Mutations in a minibinder designed against calmodulin

The target is calmodulin, with the sequence: MAEQLTEEQIAEFKEAFALFDKDGDGTITTKELGTVMRSLGQNPTEAELQDMINEVDADGNGTIDFPEFLSLMARKMKEQDSEEELIEAFKVFDRDGNGLISAAELRHVMTNLGEKLTDDEVDEMIREADIDGDGHINYEEFVRMMVSK

The starting minibinder has the sequence: PKTEAEALREILLGGDPIPVLNLYAHHRVVGEALIRRGVSPRGAADEVEAKLNRHQAIFDELVAEGRVNADVRMAFETVDRHVRIYIDNLRAQ

Co-folded model of the target and the binder:
């Protein structure tokens, strides 16, 4: 599997970054990170943005250079690929086309293979995934929830 | 109560790829639970990788015996690939 960004992707990311690198010094502010990412079609949460900032701004100077930005984007793109591929795999095997998996079946897998998980941890995951409490989980939303953590 | 290995064998031999795809959620939740309990991201990655390696050994055995259908094989390989991406991301933190 190709783990690296293509030249076309790097060029696209560089163009977006450059719009916010007003001084031409090769940096953007951490406050601008979300805006740059949104210009590239991403929609990070505030928690995700804070995690990214903490990762690259270890010295607390409030700036991000392009190599740091590129590293963050490479990781984000891998997570998106995982999300899309997993959703497609569920769709291929969703013979009814209803977009749902059984909460009871998911709990069974989590409990039987989750000797390192407490009942409370499994219950919390099932509650988050089964939003309306009807025993069915929208697998598209579930995969997106899992990947964003 | 079943062992982890017995439970996994039942899932892989059951012929249904959906429970196999649910293994992705299992590995992710294990990693996140460890982090919530205070384990470092690298430590969580090591534990998830050890678990995934045990699952893969069982999978490889069943494949060599000709007991895994194509759908289940595709589902498990998809899960393995994407759990390893998660592991790599944890280690990059």
């Amino acid at each position: 599997m190709a783990e690296q960004l293509t030249e076309e992707q790097i060029a696209e990311f560089k163009e977006a970054f450059a719009l916010f690198d007003k001084d031409g010094d090769g940096t953007i502010t951490t406050k601008e990170l979300g805006t740059v990412m949104r210009s590239l079609g991403q929609n990070p949460t505030e928690a995700e943005l804070q995690d990214m900032i903490n990762e690259v701004d270890a010295d607390g100077n409030g700036t991000i250079d392009f190599p740091e930005f590129l590293s963050l984007m490479a990781r984000k793109m891998k997570e998106q690929d995982s999300e899309e591929e997993l959703i497609e795999a569920f769709k291929v095997f969703d013979r009814d086309g209803n977009g749902l998996i059984s909460a009871a079946e998911l709990r069974h897998v989590m409990t039987n293979l989750g000797e390192k998980l407490t009942d409370d941890e499994v219950d919390e995951m099932i509650r988050e995934a089964d939003i309306d409490g009807d025993g069915h989980i929208n697998y598209e939303e579930f995969v997106r929830m899992m990947v964003s953590k | 109560p079943k062992t982890e290995a017995e439970a996994l064998r039942e899932i892989l031999l059951g012929g249904d790829p959906i429970p196999v795809l649910n293994l992705y959620a299992h590995h992710r939740v294990v990693g996140e639970a460890l982090i919530r309990r205070g384990v470092s991201p690298r430590g969580a990655a090591d534990e998830v990788e050890a678990k995934l390696n045990r699952h893969q050994a069982i999978f490889d055995e069943l494949v060599a015996e000709g007991r895994v259908n194509a759908d289940v094989r595709m589902a498990f390989e998809t899960v393995d690939r994407h759990v390893r991406i998660y592991i790599d991301n944890l280690r990059a933190q």

All structures and effects on binding described here come from computation, not from experiment.

The mutant V29Q+H82L+N89L is a much poorer predicted binder than the starting design. In the original binder, Val29 on the second helix lies among the target's Met110, Leu117, Met125 and Met146. On the binder's fourth helix, Asn89 touches the target's Arg75, and His82 hydrogen-bonds to the target's Ser82 and Glu85. Leucine cannot make those side-chain bonds, which may matter, but the mutant has no reliable pose to inspect.

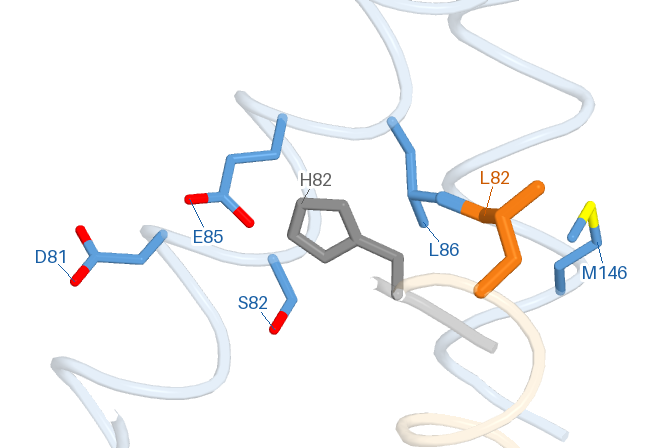
H82L near the target's Ser82, Glu85 and Leu86, with the old side chain in gray, the new one in orange and target residues in blue. Dashes in these pictures mark polar contacts in a single prediction; the discussion ignores those that don't recur across predictions.

I11D+L21E is predicted to impair binding severely. The binder's Ile11, on the first helix, rests against the target's Val109 and Leu113, while its Leu21 meets the target's Ala89, Phe90 and Phe93. No dependable complex emerges, plausibly because carboxylates are costly to bury against such nonpolar surfaces.

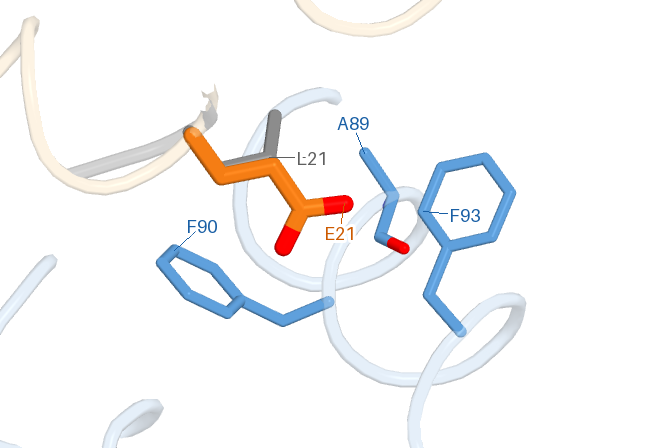
L21E, overlaid on the earlier pose, with the target's Ala89, Phe90 and Phe93.

With P17M+V29F+T78N, predicted binding is far weaker. The binder's Pro17 normally touches the target's Phe93, and its Thr78 only grazes the target's Glu85, Leu86 and Ala89. A rigid ring at binder position 29 might crowd the surrounding target methionines, although the placement of this mutant is too uncertain to tell.

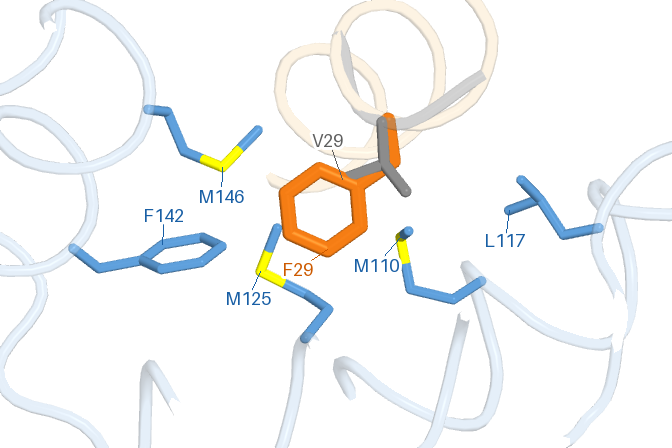
V29F, overlaid on the earlier pose, with the target's Met110, Leu117, Met125 and Met146.

The modelled interface deteriorates sharply with A7M+L23E+A33G and loses any well-defined arrangement. The binder's small Ala7 sits against the target's Asn112 and Leu113, where methionine may not fit. Binder Leu23 and Ala33 scarcely reach the target, so their old contacts explain little, though glycine could destabilize the second helix.

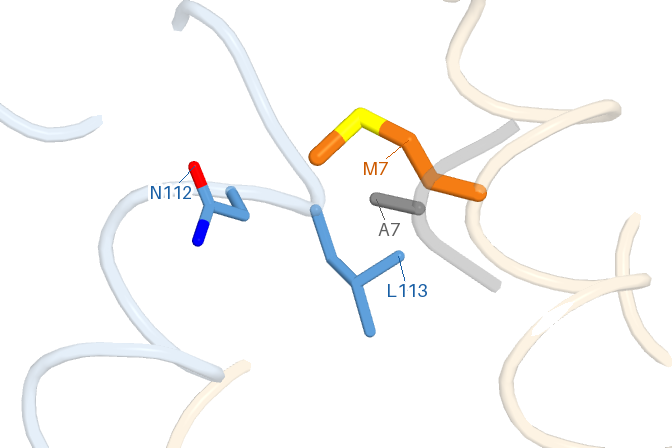
A7M beside the target's Asn112 and Leu113.

I18W+H26D is also a much poorer predicted binder, with no trustworthy pose. The binder's Ile18 lies against the target's Phe90 and Phe93. Its His26 touches the target's Met110 and Leu113 and hydrogen-bonds to the backbone of the latter. Tryptophan may be too bulky for the first site, and aspartate too short and charged for the second.

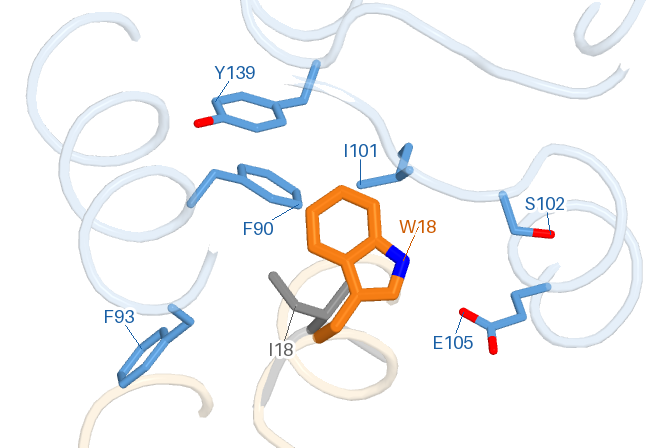
I18W, overlaid on the earlier pose, near the target's Phe90, Phe93 and Ile101.

H26Y+H82D is predicted to improve binding. The binder's Tyr26 preserves the packing and hydrogen bond of the histidine and also reaches the target's Leu117. Binder Asp82 still bonds to the target's Ser82, but loses the bond to the target's Glu85 and puts a like charge beside it. The larger ring therefore seems the likelier source of the gain, although it is not tested alone. Both mutations are carried forward in the best design so far.

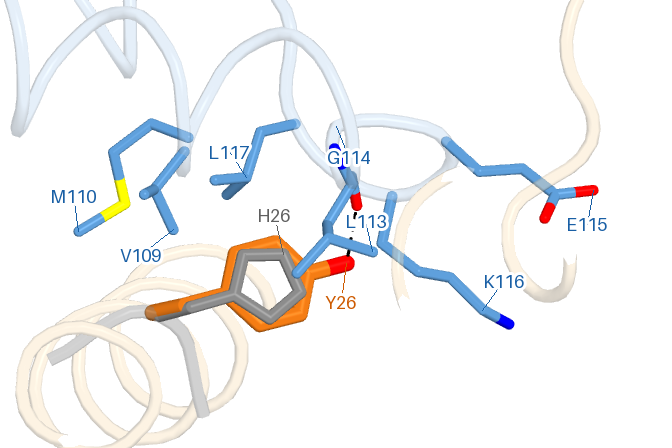
H26Y with the target's Met110, Leu113 and Leu117.

Predicted binding is far weaker for Y26H+V29D than for the best design so far, and no pose can be assigned with assurance. Returning to histidine presumably gives up the contact with the target's Leu117. Aspartate at binder position 29 may be the greater liability, as it would bring a charge among the target's Met110, Leu117 and Met125.

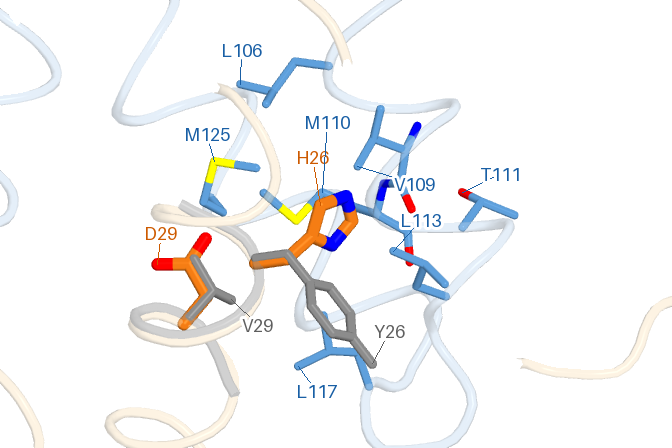
Y26H+V29D, overlaid on the earlier pose, with the target's Met110, Leu113, Leu117 and Met125.

Y26W+R28I+I85M is predicted to impair binding greatly. The binder's Trp26 still touches the target's Met110 and Leu113, but lacks tyrosine's hydrogen bond and its contact with the target's Leu117. Binder Ile28 lies against the target's Met146 and Lys149, without the bond that arginine makes to the Met146 backbone. Binder Met85, like the isoleucine before it, meets the target's Lys78. The lost hydrogen bonds offer a plausible explanation.

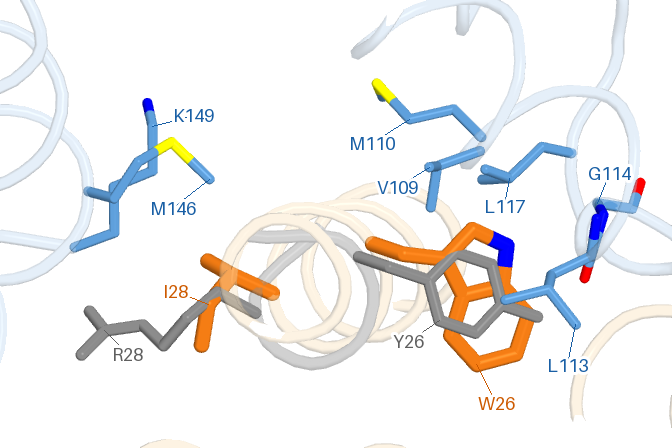
Y26W+R28I with the target's Met110, Leu113, Met146 and Lys149.

The modelled interface improves with K2P+N22F+N89L. Where the binder's Asn22 touches the target's Leu106 and Val109, Phe22 extends to Phe90, Ile101 and Glu105 as well, apparently filling a largely hydrophobic pocket. Binder Leu89 gives up a hydrogen bond to the target's Glu79 but lies along the target's Arg75 and Lys78, whose side chains have nonpolar stems. Binder Pro2 merely brushes the target's Asn112. Phe22 is the most persuasive contributor, though the effects cannot be separated, and this mutant becomes the best design so far.

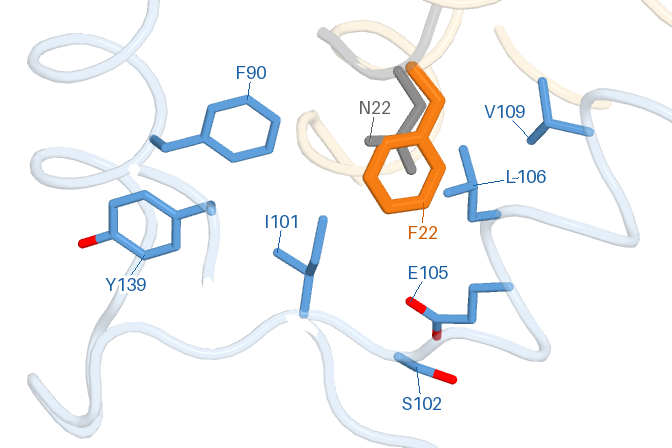
N22F among the target's Phe90, Ile101, Glu105, Leu106 and Val109.

E4A+A75L is a poorer predicted binder than that design. At binder position 4, a backbone hydrogen bond to the target's Glu115 disappears, along with the nearby like charge. Binder Leu75 gains packing against the target's Ala89 and Phe93, but binder Leu21 loses Phe93 and binder Met74 loses the target's Val92. The larger side chain may displace its neighbors more than it adds to them.

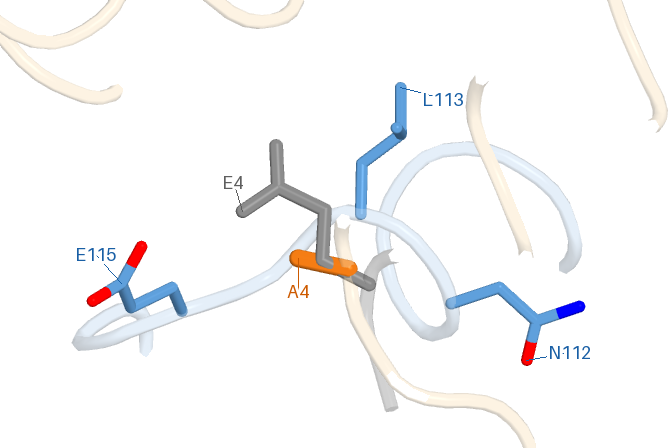
E4A near the target's Asn112, Leu113 and Glu115.

E4M+A33S+D82Q leaves predicted binding essentially unchanged. The binder's Gln82 hydrogen-bonds to the target's Ser82 and Glu85 without aspartate's repulsion. Binder Ser33 gains a hydrogen bond to the target's Glu121, with which binder Arg36 now forms a salt bridge. Binder Met4, however, loses the bond to the target's Glu115 and only skims the target's Leu113. These changes may cancel or may each be minor, and none is retained.

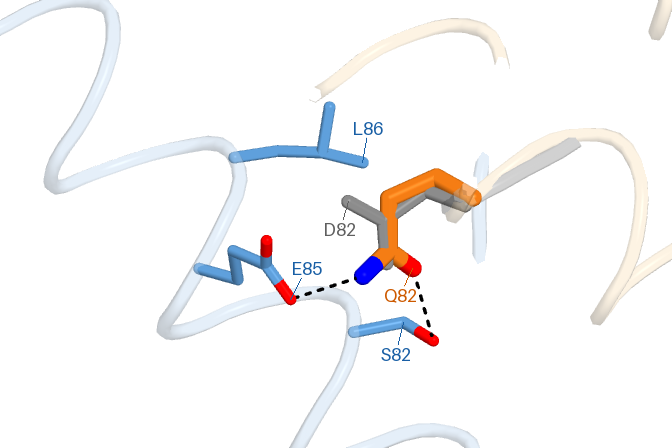
D82Q with the target's Ser82, Glu85 and Leu86.

For E4L+E10D+L23S, predicted binding is much weaker, and the binder adopts a different pose. Binder Leu4 leaves the target's Glu115 for Asp81, Met146 and Val147, while binder position 10 shifts from near the target's Asn112 to near Lys149. Binder Ser23 has no stable contact. The leucine it replaces only grazes the target's Val109 and Leu113, so it might instead support the binder's fold, but the contacts do not explain the rearrangement.

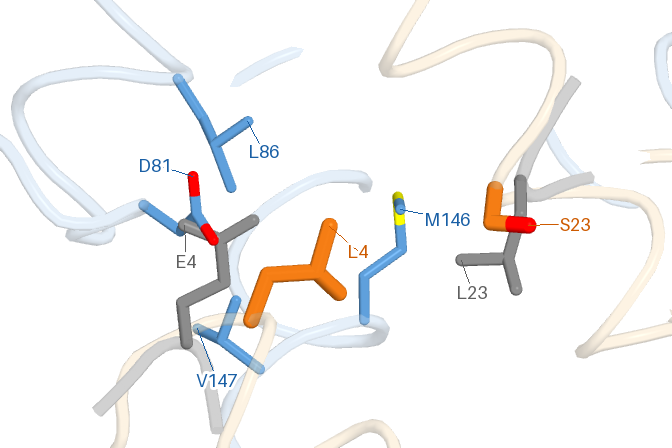
E4L+L23S, with the old binder overlaid on the new pose, and the target's Asp81, Leu86, Met146 and Val147.

The modelled interface deteriorates markedly with P19A+L21E+V29L, leaving no credible pose. Binder Pro19 has only a marginal contact with the target's Val109, and leucine preserves the nonpolar character of binder position 29, though its shape may fit less well. Glutamate again replaces binder Leu21 opposite the target's Phe90 and Phe93, and this recurrence makes a buried charge the leading suspect.

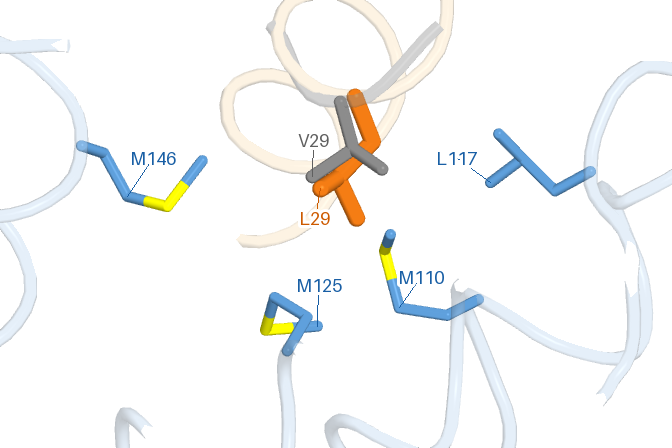
V29L, overlaid on the earlier pose, with the target's Met110, Leu117, Met125 and Met146.

I18V+P19E+V30M makes no appreciable difference to predicted binding. The binder's smaller Val18 loosens its contact with the target's Phe90 and Phe93. Binder Glu19 packs against the target's Val109 but approaches the like charge of Glu105, and binder Met30 exchanges the target's Leu117 for Lys116. These positions seem to tolerate some change, and the best design so far stands.

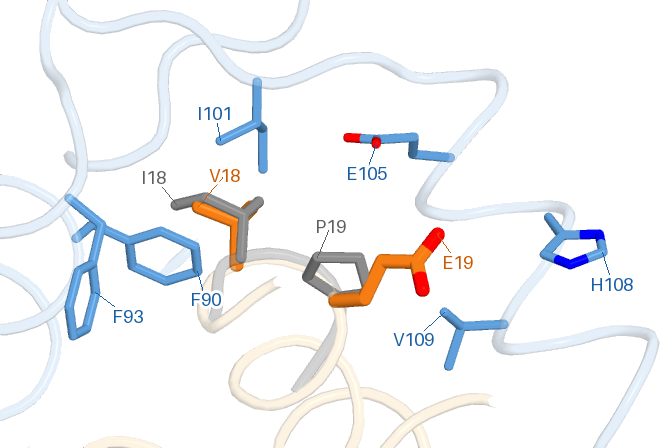
I18V+P19E with the target's Phe90, Phe93, Glu105 and Val109.

V29Q+E32R+D82H is a better predicted binder, and all its mutations are kept. The binder's Gln29 retains valine's contacts with the target's Met110, Leu117 and Met125 and also reaches Met146, suggesting that a flexible, uncharged side chain can fit here despite its polarity. Binder Arg32 rests against the target's Lys149, which glutamate hardly touches. Restoring binder His82 removes the charge clash with the target's Glu85 and recovers the hydrogen bond. Since V29Q and N89L have now both appeared in improved designs, H82L is the likeliest liability in the first mutant, although the backgrounds differ.

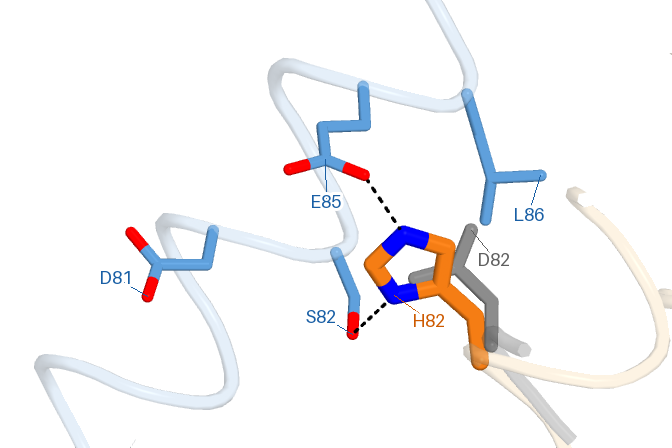
D82H with the target's Ser82, Glu85 and Leu86.

This mutant is the best design overall and a far better predicted binder than the starting design, with a confidently modelled interface. It carries K2P+N22F+H26Y+V29Q+E32R+N89L, position 82 having returned to histidine.

Its sequence is: PPTEAEALREILLGGDPIPVLFLYAYHRQVGRALIRRGVSPRGAADEVEAKLNRHQAIFDELVAEGRVNADVRMAFETVDRHVRIYIDLLRAQ

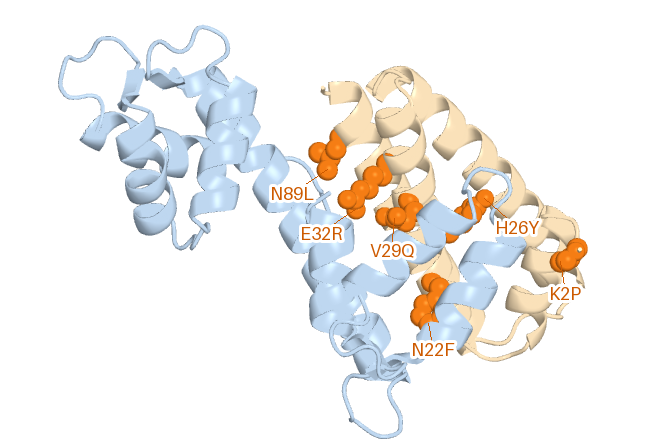
The final complex, with calmodulin in pale blue, the binder in pale orange and the side chains that differ from the start as orange spheres.

The predictions favor a binder whose second helix fills calmodulin's hydrophobic surface, although each preference is inferred from mutations made in combination. Binder positions 18 and 21 suit aliphatic side chains against the target's Phe90, and position 22 suits phenylalanine reaching toward the target's Ile101 and Leu106. Tyrosine at binder position 26 combines packing with a hydrogen bond to the target's Leu113 backbone. Binder position 29 accepts valine or glutamine among the target's methionines, and the first helix adds Ala7 and Ile11 against the target's Leu113.

Around this core, the predictions favor arginine at binder position 28, bonding to the target's Met146 backbone, and a polar residue such as histidine at position 82, facing the target's Ser82 and Glu85. They weigh against acidic residues at binder positions 11, 21, 26 and 29, tryptophan at 18 or 26, and phenylalanine or leucine at 29. Enlarging binder Ala7 or Ala75, or making Leu23 polar, also accompanies weaker predicted binding.